# Fitting a minibinder to fatty acid-binding protein 1

A polar glutamine sits among the phenylalanine, valine and isoleucine side chains lining the strands of this site. It belongs to the target, fatty acid-binding protein 1 from Eumeta variegata, whose helices and loops supply the rest of the surface. The binder is a three-helix miniprotein of 72 residues.

Target sequence: MADFAGKLYKYDRSENIEAFLDSINVQGEARAGYINSRPDIKLVNNGDGSFTFDIILGERTISNTFKSGVEFDENMAGIMTTFTVESNKLVQVQKFPSGKVVTITREFSPTELKTVSTVEGWTGSATRYFKAA

Starting binder sequence: MSKKNAEELLRKLEQGKEILINAPDDESFEKLVAELMDDVPPFIYDNVAFLVEVNDFFEEVRKKYKEAKAKQ

A model of the two together, with the target as the first chain:
Amino acid sequence: MADFAGKLYKYDRSENIEAFLDSINVQGEARAGYINSRPDIKLVNNGDGSFTFDIILGERTISNTFKSGVEFDENMAGIMTTFTVESNKLVQVQKFPSGKVVTITREFSPTELKTVSTVEGWTGSATRYFKAA
Amino acid sequence: MSKKNAEELLRKLEQGKEILINAPDDESFEKLVAELMDDVPPFIYDNVAFLVEVNDFFEEVRKKYKEAKAKQ
Repeated sequence: MADFAGKLYKYDRSENIEAFLDSINVQGEARAGYINSRPDIKLVNNGDGSFTFDIILGERTISNTFKSGVEFDENMAGIMTTFTVESNKLVQVQKFPSGKVVTITREFSPTELKTVSTVEGWTGSATRYFKAA
Repeated sequence: MSKKNAEELLRKLEQGKEILINAPDDESFEKLVAELMDDVPPFIYDNVAFLVEVNDFFEEVRKKYKEAKAKQ
């Protein structure tokens, strides 16, 4: 886990978010929340084989701790999630009970973070950009 | 830890379900929805599955609220 561990990445902009939300049928109250959120991001290497993924929105921070490649039931909804750390990339795969597979690929650099979201069976992608603080 | 935070939020949403369905008017309903949504954005960003679950919850609640108001 390279030089980007522990860096704060501040939200910059998004592309194609509405089409992504359409592809997963998110049309209600959660849609506006997702579109309007401007969270900042930090990934921490804990040094013991685990990582902590921080989402920062205003004064609130929500932290999630994981081990690379270890699948778990996130949200208690039967959605099996794996985070994989590879060099400068953090790949998150979510397998829904419906069989739908969502992949979120995060590429970190010294100056920016690029997050790309895709859904199995959908030909598009959504992107969120962040800048290193 | 992600699992723990998501469990707590989903529990909070479930506890609010009956209050939402039995809201006295549209203004009260929308205010309560906004209050519940105040805690949601951080979780939605890091978990698309959670985003879908929250979306489905509010769609179901809106449907039941409208049905309850239609009986009046």

All structures and outcomes here come from computation, not from measurement. Each design is compared with the template, meaning the best design so far, and mutations always refer to the binder.

## The turn between helices 2 and 3

Imagine a design that differs from the starting template only by V48I. How would its affinity compare?

Its predicted affinity is lower. Binder Val48, at the start of helix 3, rests against target Phe20, Val102 and Ile104. Isoleucine keeps these partners and also reaches target Tyr34 and Gln94, but binder Asn55 loses its hydrogen bond to the backbone of target Gly28. The extra methyl group may crowd a space that valine already fills.

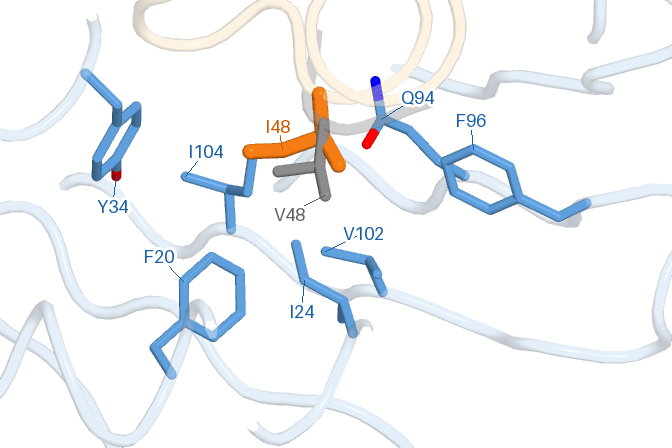
V48I, with the old side chain in gray, the new one in orange, and target residues including Phe20, Tyr34, Val102 and Ile104 in blue. These views use one predicted model apiece and draw its polar contacts as dashes; the text follows the consensus of the predictions, so the two can differ.

Would the D46E design be preferred over the template for engaging the target?

No, the template is predicted to bind better. Binder Asp46 ends helix 2 and lies against target Phe53 and Ile55. Glutamate carries the same charge on a longer arm, which may be awkward in these surroundings, but the design cannot be placed reliably enough to tell.

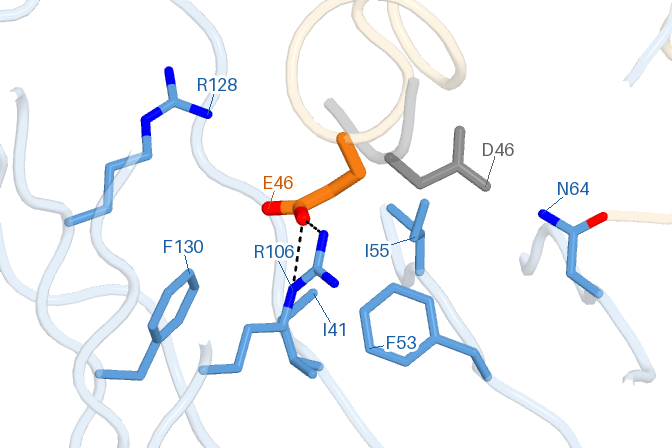
D46E near target Phe53, Ile55, Arg106 and Arg128.

## The amino terminus and the flanks of the site

Is the combination of M1Q, D39Y and N55S neutral as far as binding goes?

No, it is predicted to be highly beneficial, and it becomes the template. Binder Met1 only grazes target Ser63, whereas Gln1 hydrogen-bonds to that residue's backbone and lies against both it and target Asn64. Nearby, binder Ser2, Lys3 and Asn5 gain contacts with target Phe72, Asn75 and Ser63, respectively. In helix 2, Tyr39 turns a glancing contact with target Arg60 into packing and a backbone hydrogen bond.

In helix 3, Ser55 still meets target Val26 and the Gln27 backbone, but gives up asparagine's bonds to target Asn25 and Gly28. Binder Val48 also leaves target Phe20, and binder Phe50 leaves target Asn75. The gains seem to outweigh these losses, though no single mutation can take the credit.

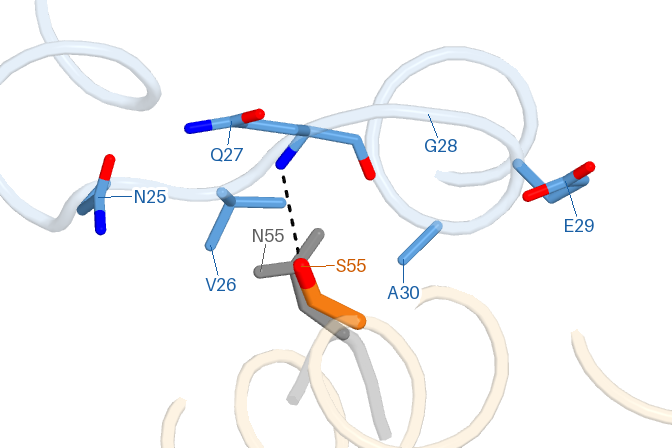
N55S beside target Asn25, Val26, Gln27 and Gly28.

## The hydrophobic center and its neighbors

After V48I on this new template, how well does the binder bind?

Probably far less well, according to the prediction. Binder Val48 now sits against target Phe96 and Val102, and its backbone hydrogen-bonds to target Gln94. With isoleucine, no dependable arrangement emerges, again suggesting little spare room.

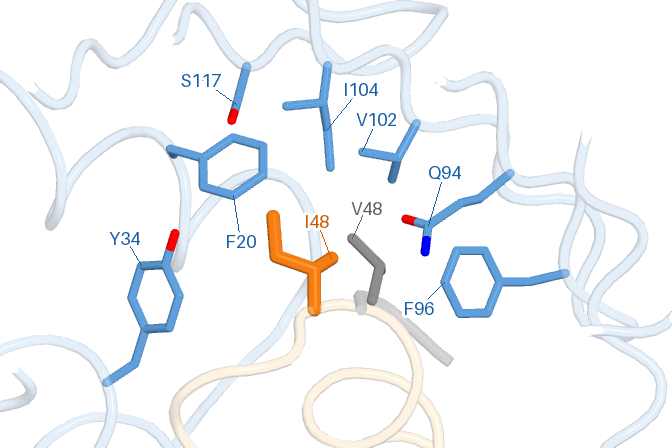
V48I among target Gln94, Phe96, Val102 and Ile104.

Suppose the only difference from the template is F43W. How would affinity compare?

The modelled affinity is much lower. Binder Phe43, in helix 2, leans on target Ile62. Tryptophan's larger ring system may not fit against that strand, although the design's placement is too uncertain to confirm a clash.

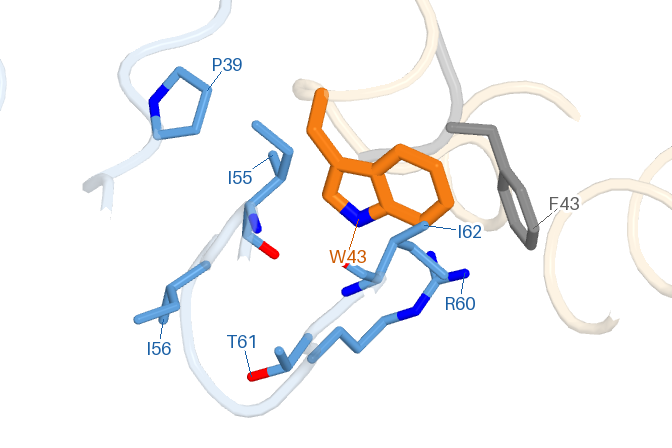
F43W laid onto the template's pose, near target Ile55, Arg60 and Ile62.

Would a design carrying S2M, A49Q and F58K be preferred over the template?

No, the template is expected to bind far better. Binder Ser2 touches target Phe72 and hydrogen-bonds to target Glu74, binder Ala49 nestles against target Met76 and Ile79, and binder Phe58 rests on target Glu29. Methionine lacks serine's hydroxyl, and glutamine brings polar bulk to a greasy spot. Either could hurt, but without a trustworthy structure or separate tests the cause stays open.

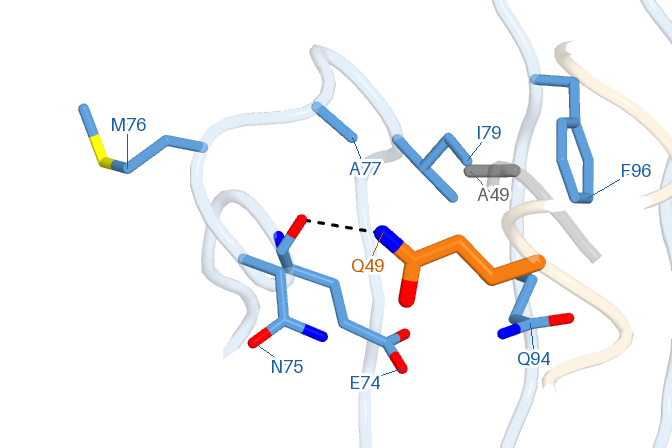
A49Q near target Met76, Ile79, Gln94 and Phe96.

Is pairing M37F with D46E a neutral change?

No, it is predicted to be strongly detrimental. Binder residue 37, in helix 2, meets target Glu29 with either side chain. In this template, Asp46 forms a salt bridge with target Arg106 and a backbone hydrogen bond to target Gln92. Glu46 instead pairs with target Arg128 and lies against target Pro39 and Ile55. The binder shifts, and its Gln1 and Ser2 lose contacts, so the new salt bridge may come at the expense of the overall fit.

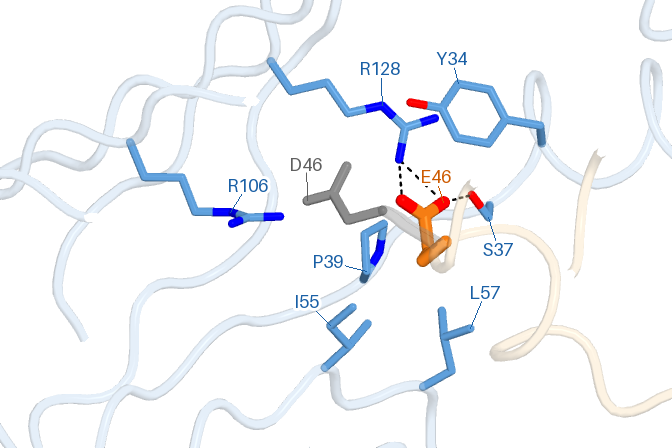
D46E with target Pro39, Ile55, Arg106 and Arg128.

After I44M and V48I together, how well does the binder bind?

It is expected to bind far less well. Binder Ile44, in helix 2, contacts target Tyr34, while binder Val48 occupies its niche by target Phe96 and Val102. The new side chains cannot be located with confidence. V48I alone is already very costly, so this design says little about methionine at position 44.

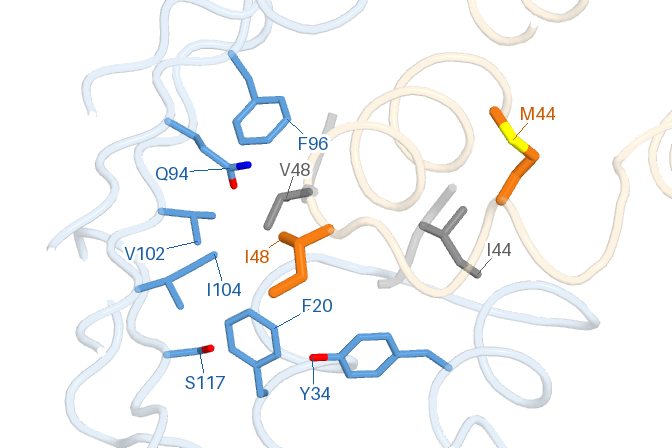
V48I and I44M with target Tyr34, Gln94, Phe96 and Val102.

## Along the target's helices and around its Arg60

Picture the template with D38E, Y39E and F58E. How would its affinity compare?

Its computed affinity is much lower. Binder Asp38 brushes target Arg60 and binder Tyr39 lies against it, but neither replacement keeps a lasting contact. Glu58 stays against target Glu29, reaches target Gly28 and hydrogen-bonds to the target backbone at Glu29 and Ala30, yet it also brings like charges together. That repulsion, the release of Arg60 and contacts lost by binder Gln1 and Ser2 could all contribute.

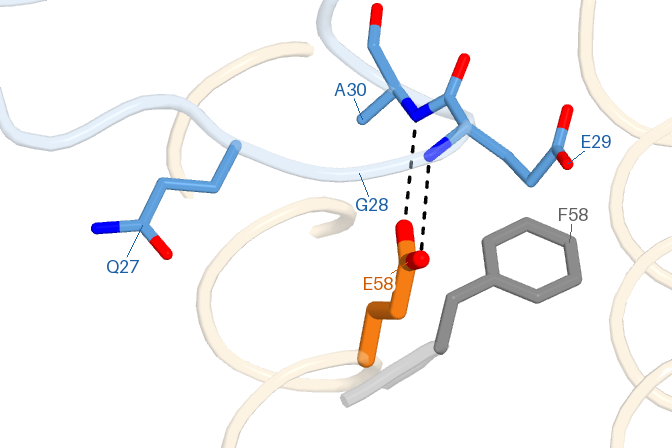
F58E beside target Gly28, Glu29 and Ala30.

Would the L51M design be preferred for engaging the target?

No, the template's predicted binding is far better. Binder Leu51, in helix 3, fits among target Val26, Ala30 and Tyr34, whereas the methionine design finds no convincing placement. Both residues are hydrophobic, so leucine's particular shape probably matters.

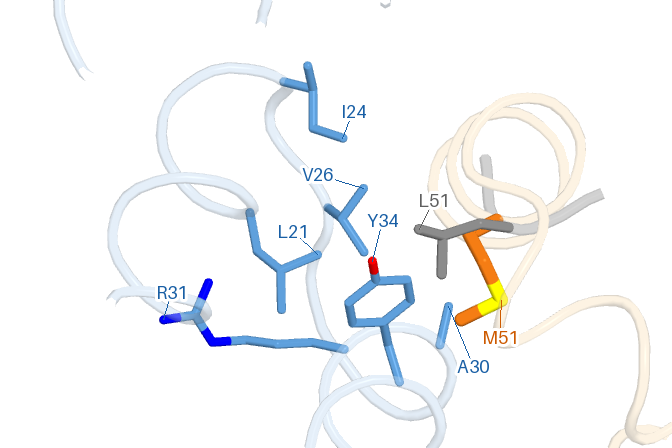
L51M among target Val26, Ala30 and Tyr34.

Are V40F and L51I, taken together, neutral for binding?

No, they are modelled as very detrimental. Binder Val40, in helix 2, skims target Arg60, and phenylalanine finds no consistent partner there. Ile51 keeps target Val26 and Tyr34 but loses Ala30, and binder Gln1 and Ser2 lose contacts too. This fits a preference for leucine at position 51, though V40F may share the blame.

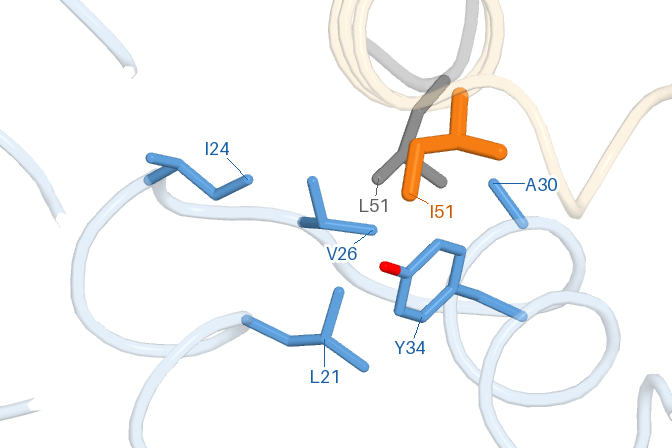
L51I with target Val26, Ala30 and Tyr34.

## Helix 2 and the adjoining turn

After P41I, Y45P and R62E, how well does the binder bind?

Probably about as well as before, by prediction, so the template stays. Binder Pro41 lightly touches target Ser37 and Leu57, while Ile41 settles against target Gly33 and Leu57. Pro45 keeps tyrosine's contacts with target Pro39 and Ile55 but drops those with target Ile41, Arg128 and Phe130. In helix 3, R62E removes a salt bridge to target Glu29. Gains and losses may cancel, or the lost contacts may matter little.

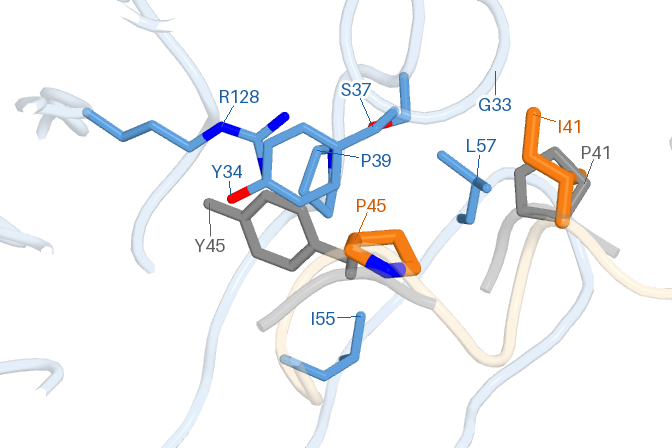
Y45P and P41I with target Gly33, Pro39, Ile55 and Leu57.

Imagine changing the template only by L32A. How would its affinity compare?

Its predicted affinity is higher, and this design becomes the template. Neither leucine nor alanine at this helix 2 position stays in touch with the target, so the contacts do not explain the gain. An adjustment in the packing of the binder's own helices is one possibility.

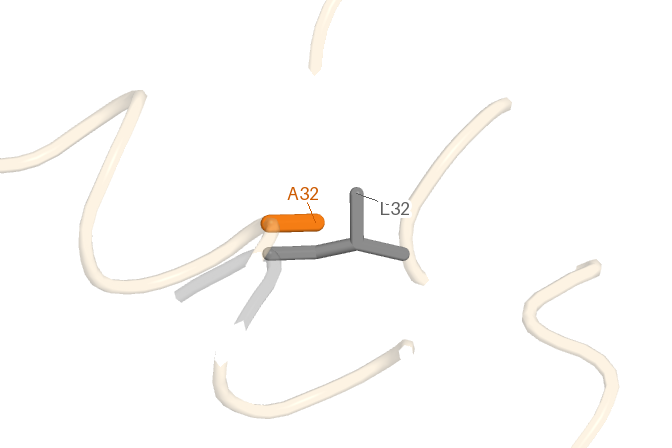
L32A, with no target residue close enough to be drawn.

Would a design with E7K, A34E and V48I be preferred over this template?

No, the template is predicted to bind far better. Binder positions 7 and 34 have no regular target partner beforehand, and afterward only Lys7 grazes target Asn75. Ile48 gains target Phe20, Tyr34 and Ile104, but loses target Phe96 and the backbone bond to target Gln94. The binder shifts and sheds contacts at its amino terminus. Its earlier results make V48I the likeliest cause, though it is not isolated here.

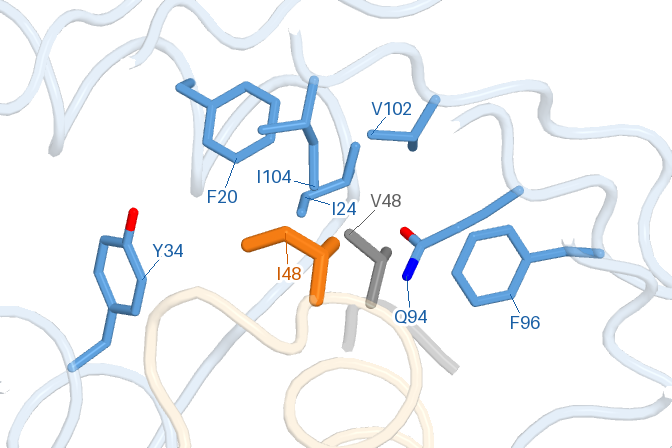
V48I near target Phe20, Tyr34, Gln94 and Phe96.

Is D46E alone a neutral change on this template?

No, its computed effect is severely detrimental. Binder Asp46 has its salt bridge to target Arg106 and its backbone bond to target Gln92. Glu46 trades both for a hydrogen bond to target Asn64, and binder Ala6 loses target Asn75. With binder Tyr45 next door, the longer acid seems to find no equally good position.

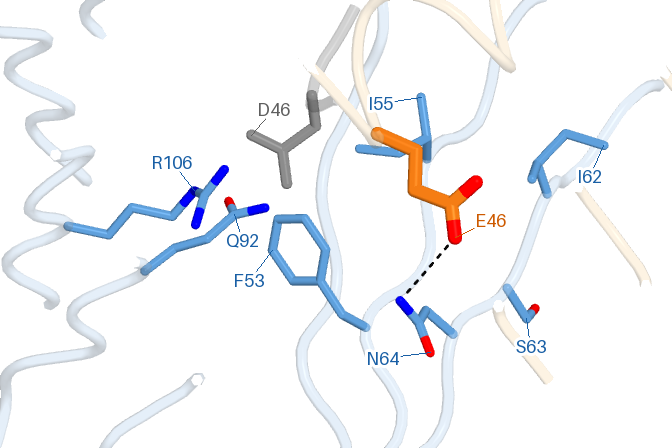
D46E with target Asn64, Gln92 and Arg106.

After Y45L and D46E together, how well does the binder bind?

It is predicted to bind better, and this design becomes the template. Binder Tyr45 spans target Pro39, Ile41, Ile55, Arg128 and Phe130, whereas Leu45 lies against target Tyr34, Ser37 and Pro39. Glu46 gives up target Arg106 and Gln92 and rests on target Ile55. Since D46E alone does badly on the same template, Y45L makes the difference, perhaps by freeing room for glutamate. Y45L is not tried alone, so whether glutamate adds anything is unknown.

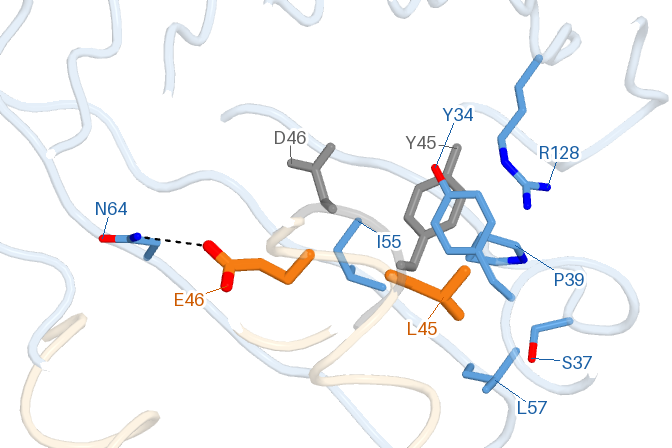
D46E and Y45L with target Tyr34, Ser37, Pro39 and Ile55.

## The whole interface

The best design overall carries M1Q, L32A, D39Y, Y45L, D46E and N55S. It is predicted to bind far better than the starting binder, and its interface is modelled with confidence.

Final binder sequence: QSKKNAEELLRKLEQGKEILINAPDDESFEKAVAELMDYVPPFILENVAFLVEVSDFFEEVRKKYKEAKAKQ

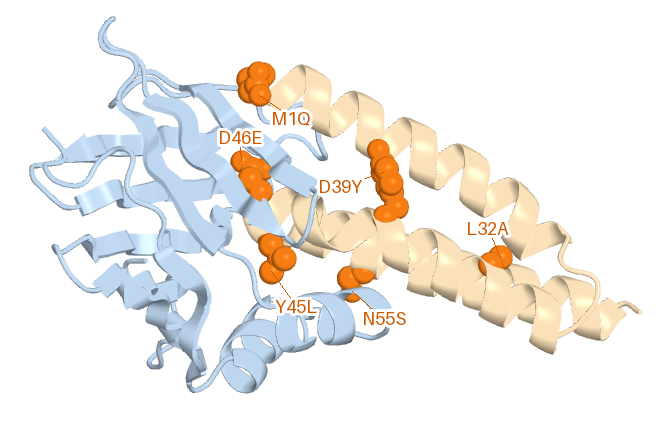
The final complex, with the target in pale blue, the binder in pale orange and the side chains that differ from the start as orange spheres.

At the center, the predictions favor hydrophobic side chains of a particular size and shape: binder Phe43 against target Ile62, binder Val48 against target Phe96 and Val102, and binder Leu51 among target Val26, Ala30 and Tyr34. Target Gln94, the glutamine amid this greasy surface, takes hydrogen bonds from binder Asn47 and the backbone of binder Val48.

Around that center, they favor binder Gln1, Tyr39 and Ser55 as a set, a small alanine at position 32, and leucine at 45 when glutamate occupies 46. The hydrogen bond from binder Ser2 to target Glu74 appears worth preserving, since several poorly performing designs lose it. The changes to avoid look deceptively conservative: isoleucine at 48, tryptophan at 43, methionine at 51, and glutamate at 46 while tyrosine remains at 45.